User: A phenylalanine in the tail of my target, the UPF0213 protein YhbQ from Erysipelotrichales, meets a minibinder through both its ring and its backbone. What surrounds it?

Target: MYYIYILRCVDDTLYTGITNHLEKRMHEHFTHSPKAAKYTLSHHPLYIAALFTCEDRSQASKLEYAIKHLPKAKKEALIAFHNQTLPLSYIRLYAFPLIHII

Starting binder: GKKELIERLKKVAEEVFEENKEEYKKFLRDELGYDEVEMTPEFNPEYSTLRVTIKEIKSKDPNRPPGDAGLINFVHPDPKNPNVLTVNMILPPQ

Expert: That is target Phe96. Binder residues 85 to 91 pair with the tail's backbone, while binder Tyr47, Thr49, Phe74 and His76 meet the target helix bearing Glu23 and Phe30. Every structure and binding outcome here comes from prediction, not measurement. Each variant is compared with the template, the best design so far.

User: What does His76 to Phe do to affinity?

Expert: It is predicted to reduce it sharply. Binder His76 rests against target Phe30, and the variant cannot be placed reliably. The histidine's polar ring may matter in this template.

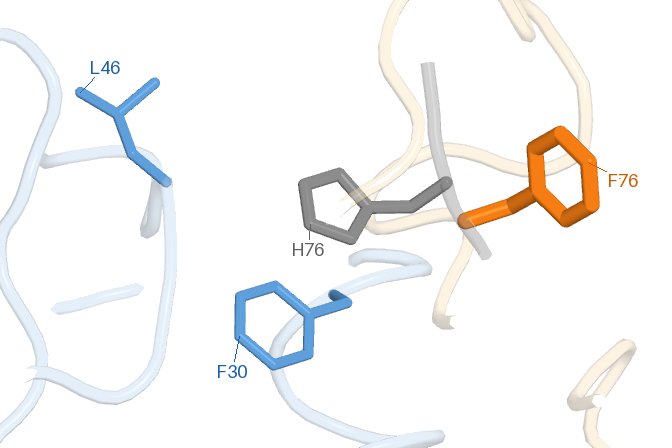
His76 to Phe overlaid on the template's pose, with the old side chain gray, the new one orange, and target Phe30 and Leu46 blue. Here and below, any dashes link polar atoms that lie close in one sampled model; only those that persist from model to model count as bonds in the text.

User: How does Pro92 to Ile affect the favourability of binding?

Expert: It is computed to be about the same, so the template stays. The proline grazes target Leu93 and Tyr94, and the isoleucine only brushes target Tyr3, Leu22 and Leu93, so probably neither contributes much.

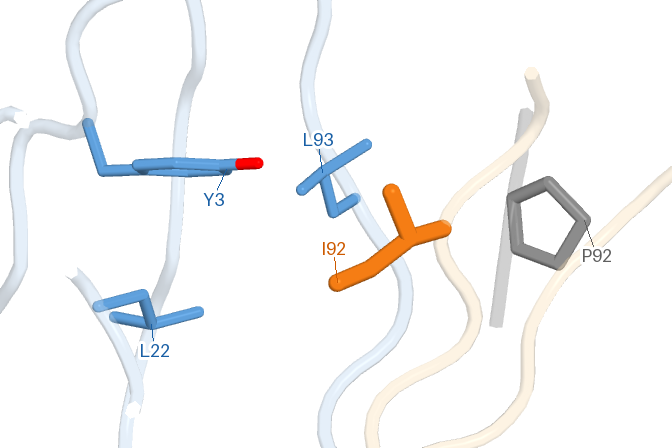
Pro92 to Ile, with target Tyr3, Leu22 and Leu93.

User: Tell me whether combining Tyr47 to Gln, Thr49 to His and Met89 to Ile affects binding.

Expert: It seems to: predicted binding weakens greatly, with no dependable pose. In the template, Tyr47 covers target His21, Glu23, Lys24 and His27, Thr49 hydrogen-bonds to target Glu23, and Met89 touches target Leu98. Disturbing any of these could be responsible.

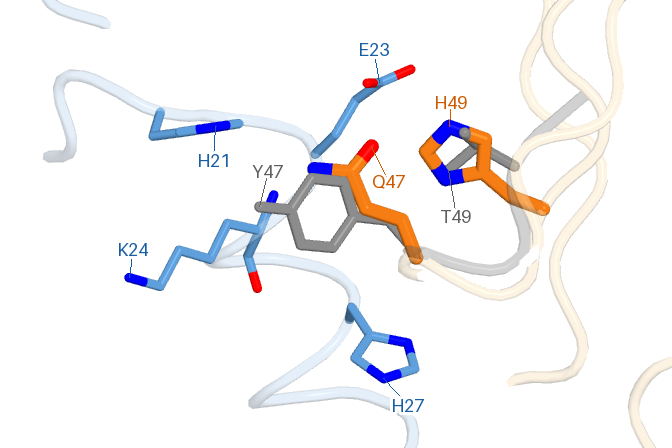
Tyr47 to Gln and Thr49 to His on the template's pose, with target His21, Glu23, Lys24 and His27.

User: Does binding get worse or better with His76 to Tyr?

Expert: Far worse, the prediction says. Again no trustworthy pose emerges, suggesting that this template accommodates a larger ring poorly beside target Phe30.

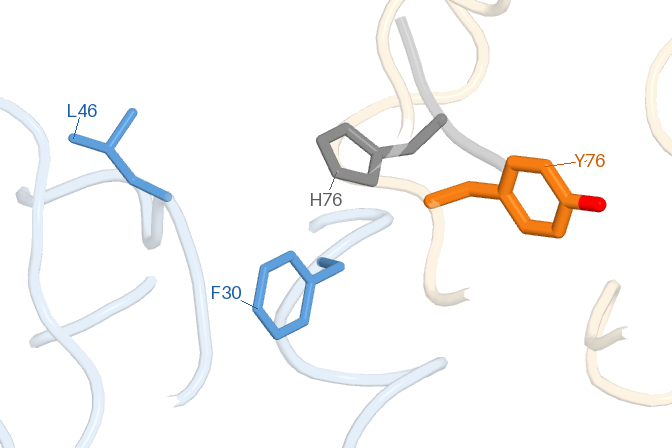
His76 to Tyr, with target Phe30 and Leu46.

User: Predict the consequence of Pro79 to Leu for target engagement.

Expert: Much weaker engagement is expected. The proline sits against target Val10 and His44, and the variant's placement is uncertain. Proline's rigidity may hold this binder loop in shape.

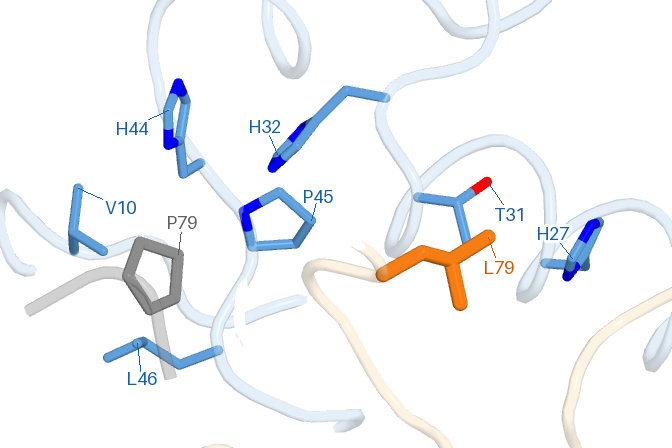
Pro79 to Leu on the template's pose, with target Val10, His44 and Leu46.

User: What do His76 to Phe, Thr86 to Ala and Asn88 to Gln together do to affinity?

Expert: They reduce predicted affinity, and the binder sits differently. Its Phe76 finds no steady partner, and Ala86 loses threonine's contact with target Tyr47. Binder Gln88 keeps the hydrogen bond to the backbone of target Ile48, but not Phe96. No single mutation can be blamed.

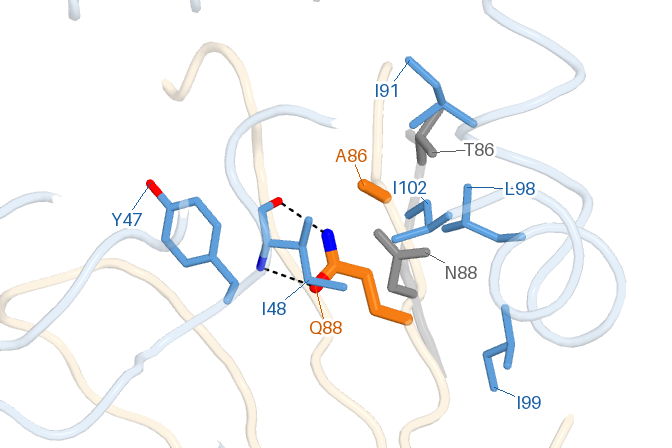
Asn88 to Gln and Thr86 to Ala, the old binder overlaid on the new pose, with target Tyr47, Ile48 and Leu98.

User: How is the favourability of binding affected by Phe27 to Val?

Expert: It goes down in the prediction. Phe27, in the binder's first helix, lies against target Phe96, whereas valine meets target Tyr94. The pose shifts and the helix loses contact with target Leu98 and His100, so the large ring may anchor it.

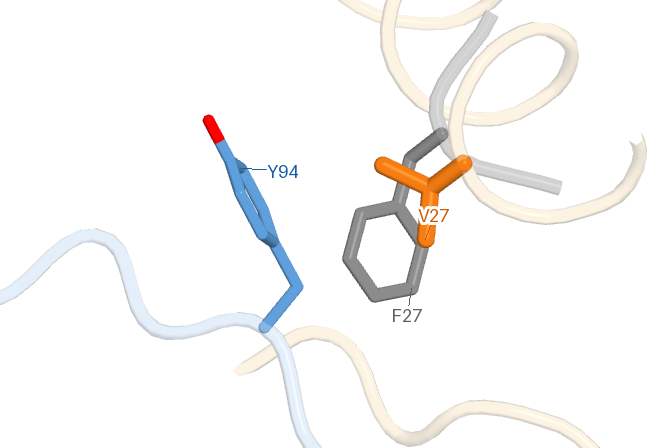
Phe27 to Val, the old binder overlaid on the new pose, with target Tyr94.

User: Does Val84 to Tyr affect binding?

Expert: It appears to: modelled binding weakens. Tyrosine presses on target Leu98, Ile99 and His100, where valine only skimmed the tail. But the binder moves, and its Asn83 loses a backbone hydrogen bond with target Ile102. The added bulk seems to cost more than it gains.

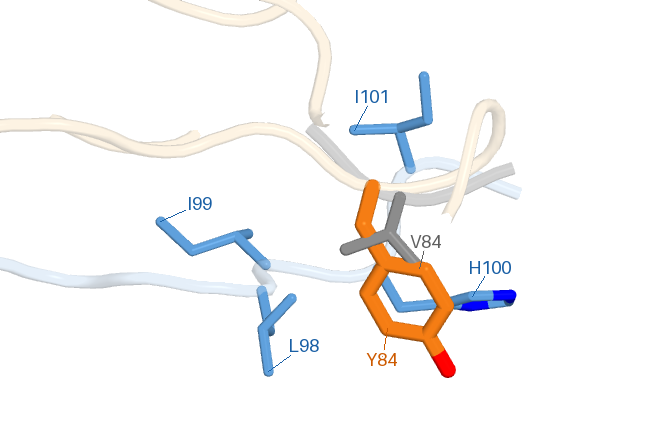
Val84 to Tyr, with target Leu98, Ile99 and His100.

User: Is binding worse or better with Thr86 to Ile, Ile90 to Val and Pro92 to Ile?

Expert: Better, by prediction, and this becomes the template. Along the binder's pairing strand, position 86 trades target Tyr47 for Leu46, Val90 retains target Leu51 and Ala95, and Ile92 makes only glancing contact. Isoleucine plausibly suits a leucine partner, but the credit cannot be divided, and Pro92 to Ile alone changed little.

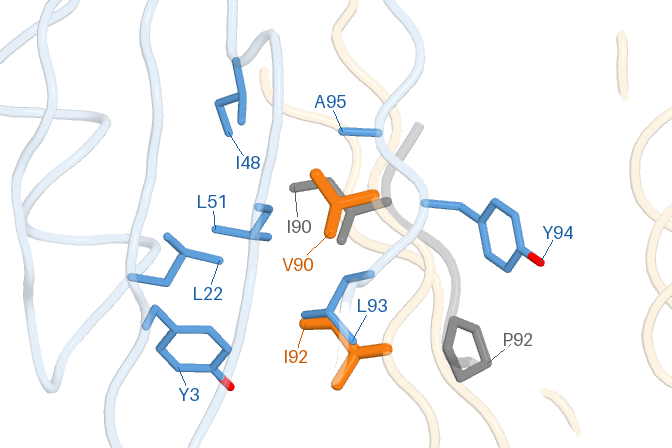
Ile90 to Val and Pro92 to Ile, with target Tyr3, Leu51, Leu93 and Ala95.

User: Predict what His76 to Phe with Met89 to Ser means for engagement.

Expert: Stronger engagement is predicted, and both are carried forward. Binder Phe76 gives up histidine's hydrogen bond to the backbone of target Leu46 but spreads over target Met26, His27, Phe30 and Thr31. Binder Ser89 preserves the backbone pairing with target Phe96. Since Phe76 fared badly earlier, its fit may depend on Ser89 or the inherited strand mutations.

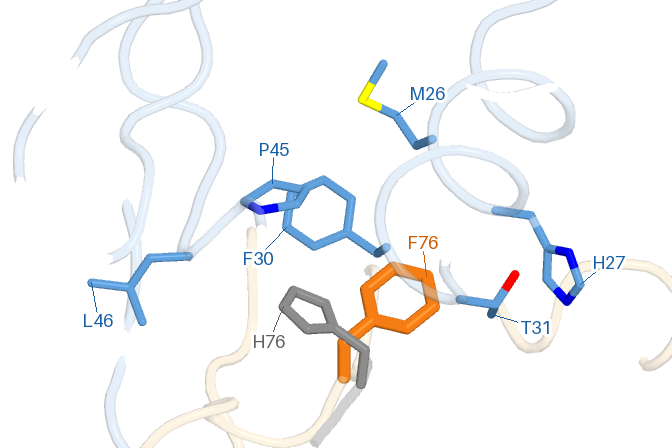
His76 to Phe, with target Met26, His27, Phe30 and Thr31.

User: What do Glu19 to Lys and Ile86 to Lys do to affinity?

Expert: They greatly reduce computed affinity, leaving no reliable pose. Binder Glu19 hardly reaches target His100, while Ile86 leans on target Leu46. A charge at that hydrophobic contact is a plausible cause, though neither mutation is tested alone.

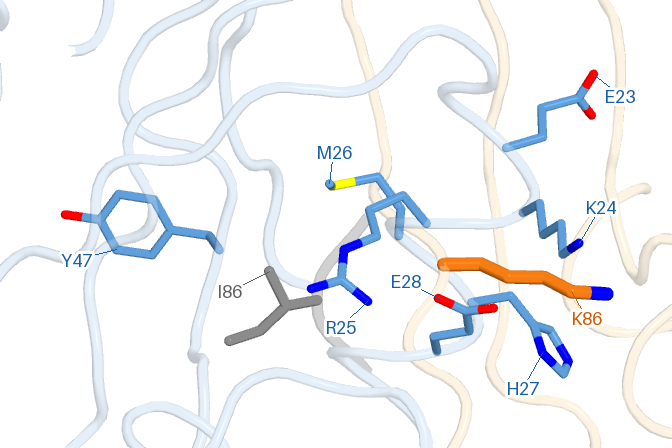
Ile86 to Lys on the template's pose, with target Glu23, His27 and Tyr47.

User: How does Asn20 to Leu change the favourability of binding?

Expert: It is predicted to fall steeply. Binder Asn20 sits against target Leu98, which leucine scarcely reaches, and binder Asn83 loses its backbone bond with target Ile102. These small changes do not fully explain so large a drop.

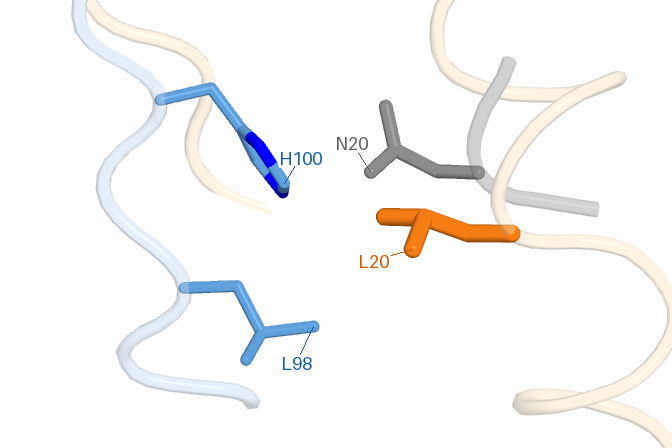
Asn20 to Leu, with target Leu98 and His100.

User: Tell me whether Val90 to Thr affects binding.

Expert: It seems to: predicted binding weakens. Valine contacts target Leu51, whereas threonine merely grazes target Leu93 and Tyr94. The two are similar in size, so the hydroxyl probably suits this nonpolar spot poorly. A new hydrogen bond from binder Glu31 to target Tyr94 does not compensate.

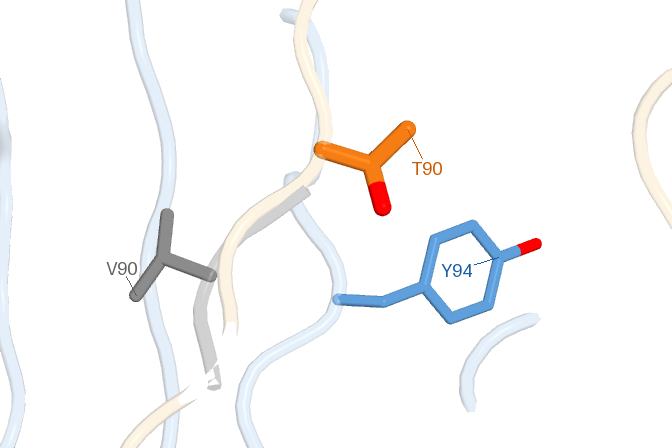
Val90 to Thr, the old binder overlaid on the new pose, with target Tyr94.

User: Does binding get worse or better with Lys80 to Arg?

Expert: Better, as modelled, so it joins the template. Arginine keeps this loop's contact with target Val10 and adds Leu46, while binder Glu31 gains a hydrogen bond to target Tyr94. The charge is unchanged, so arginine's broader tip may be what helps.

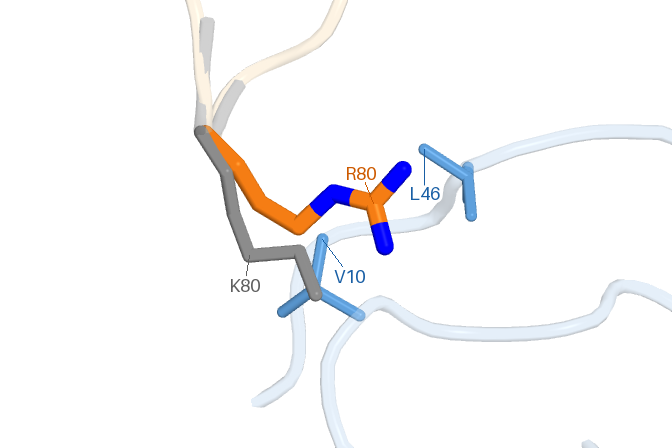
Lys80 to Arg, with target Val10 and Leu46.

User: Predict the consequence of Asn88 to Gln for engagement.

Expert: Stronger engagement is expected, and the mutation is kept. Both amides hydrogen-bond to the backbone of target Ile48, but glutamine exchanges contact with target Tyr47 for Leu98. Its extra length may bridge the target's strand and tail, although binder Glu31 lets go of target Tyr94.

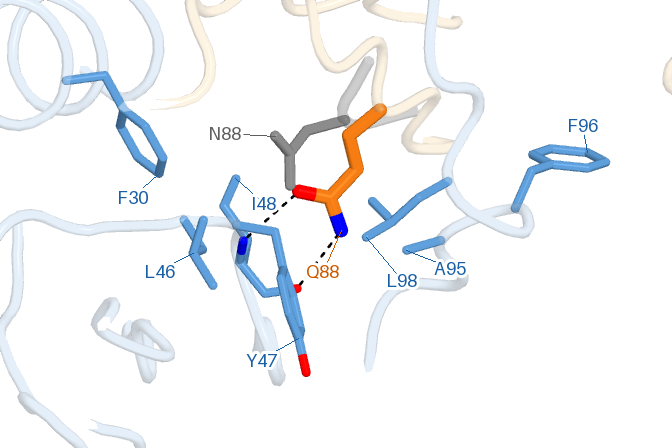
Asn88 to Gln, with target Tyr47, Ile48 and Leu98.

User: What do Ile86 to Val and Gln88 to Ile do to affinity?

Expert: They sharply reduce predicted affinity. The shorter valine loses close contact with target Leu98 and His100. Binder Ile88 touches target Phe30, Tyr47 and Ile48, but its side chain cannot hydrogen-bond, and the pose shifts. Either loss could matter.

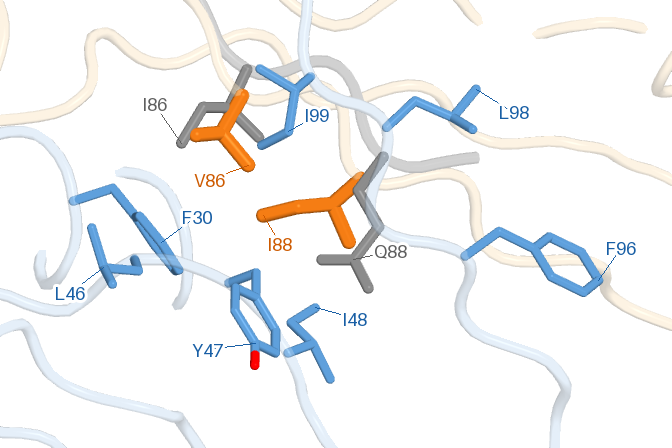
Gln88 to Ile and Ile86 to Val, with target Phe30, Leu46, Ile48 and Leu98.

User: Which design is best overall?

Expert: The one carrying Phe76, Arg80, Ile86, Gln88, Ser89, Val90 and Ile92. It is predicted to bind far better than the start, with a confidently modelled interface.

Final binder: GKKELIERLKKVAEEVFEENKEEYKKFLRDELGYDEVEMTPEFNPEYSTLRVTIKEIKSKDPNRPPGDAGLINFVFPDPRNPNVLIVQSVLIPQ

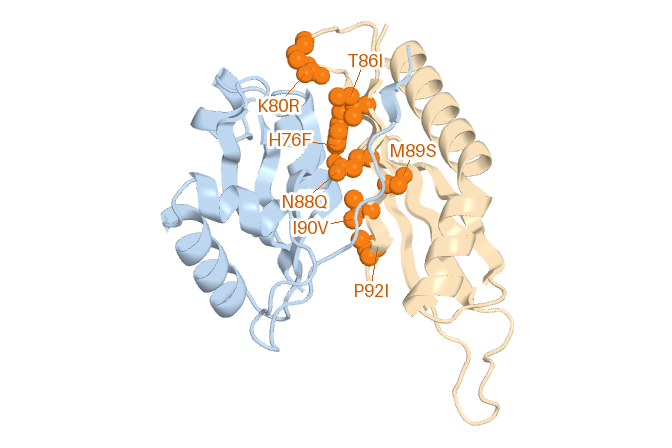
The final complex, with the target pale blue, the binder pale orange and the mutated side chains as orange spheres.

User: What does this target want from a binder?

Expert: The predictions favour a strand whose positions 85, 87, 89 and 91 pair with the backbone of target Ile101, Ile99, Phe96 and Tyr94. On that strand they prefer nonpolar side chains at 86 and 90, and a glutamine at 88 reaching the backbone of target Ile48.

Around it, they favour binder aromatics: Tyr24 and Phe27 on target Phe96, and Tyr47, Phe74 and Phe76 on the target helix, whose Glu23 takes polar contacts from binder Thr49 and Arg51. Binder Pro79 and Arg80 cover target Val10 and Leu46.

In the binder, they argue against valine at 27, tyrosine at 84, leucine at 20 or 79 and threonine at 90, and, from combined mutations only, lysine at 86 and isoleucine at 88. Phenylalanine at 76 is favoured only alongside the remodelled strand.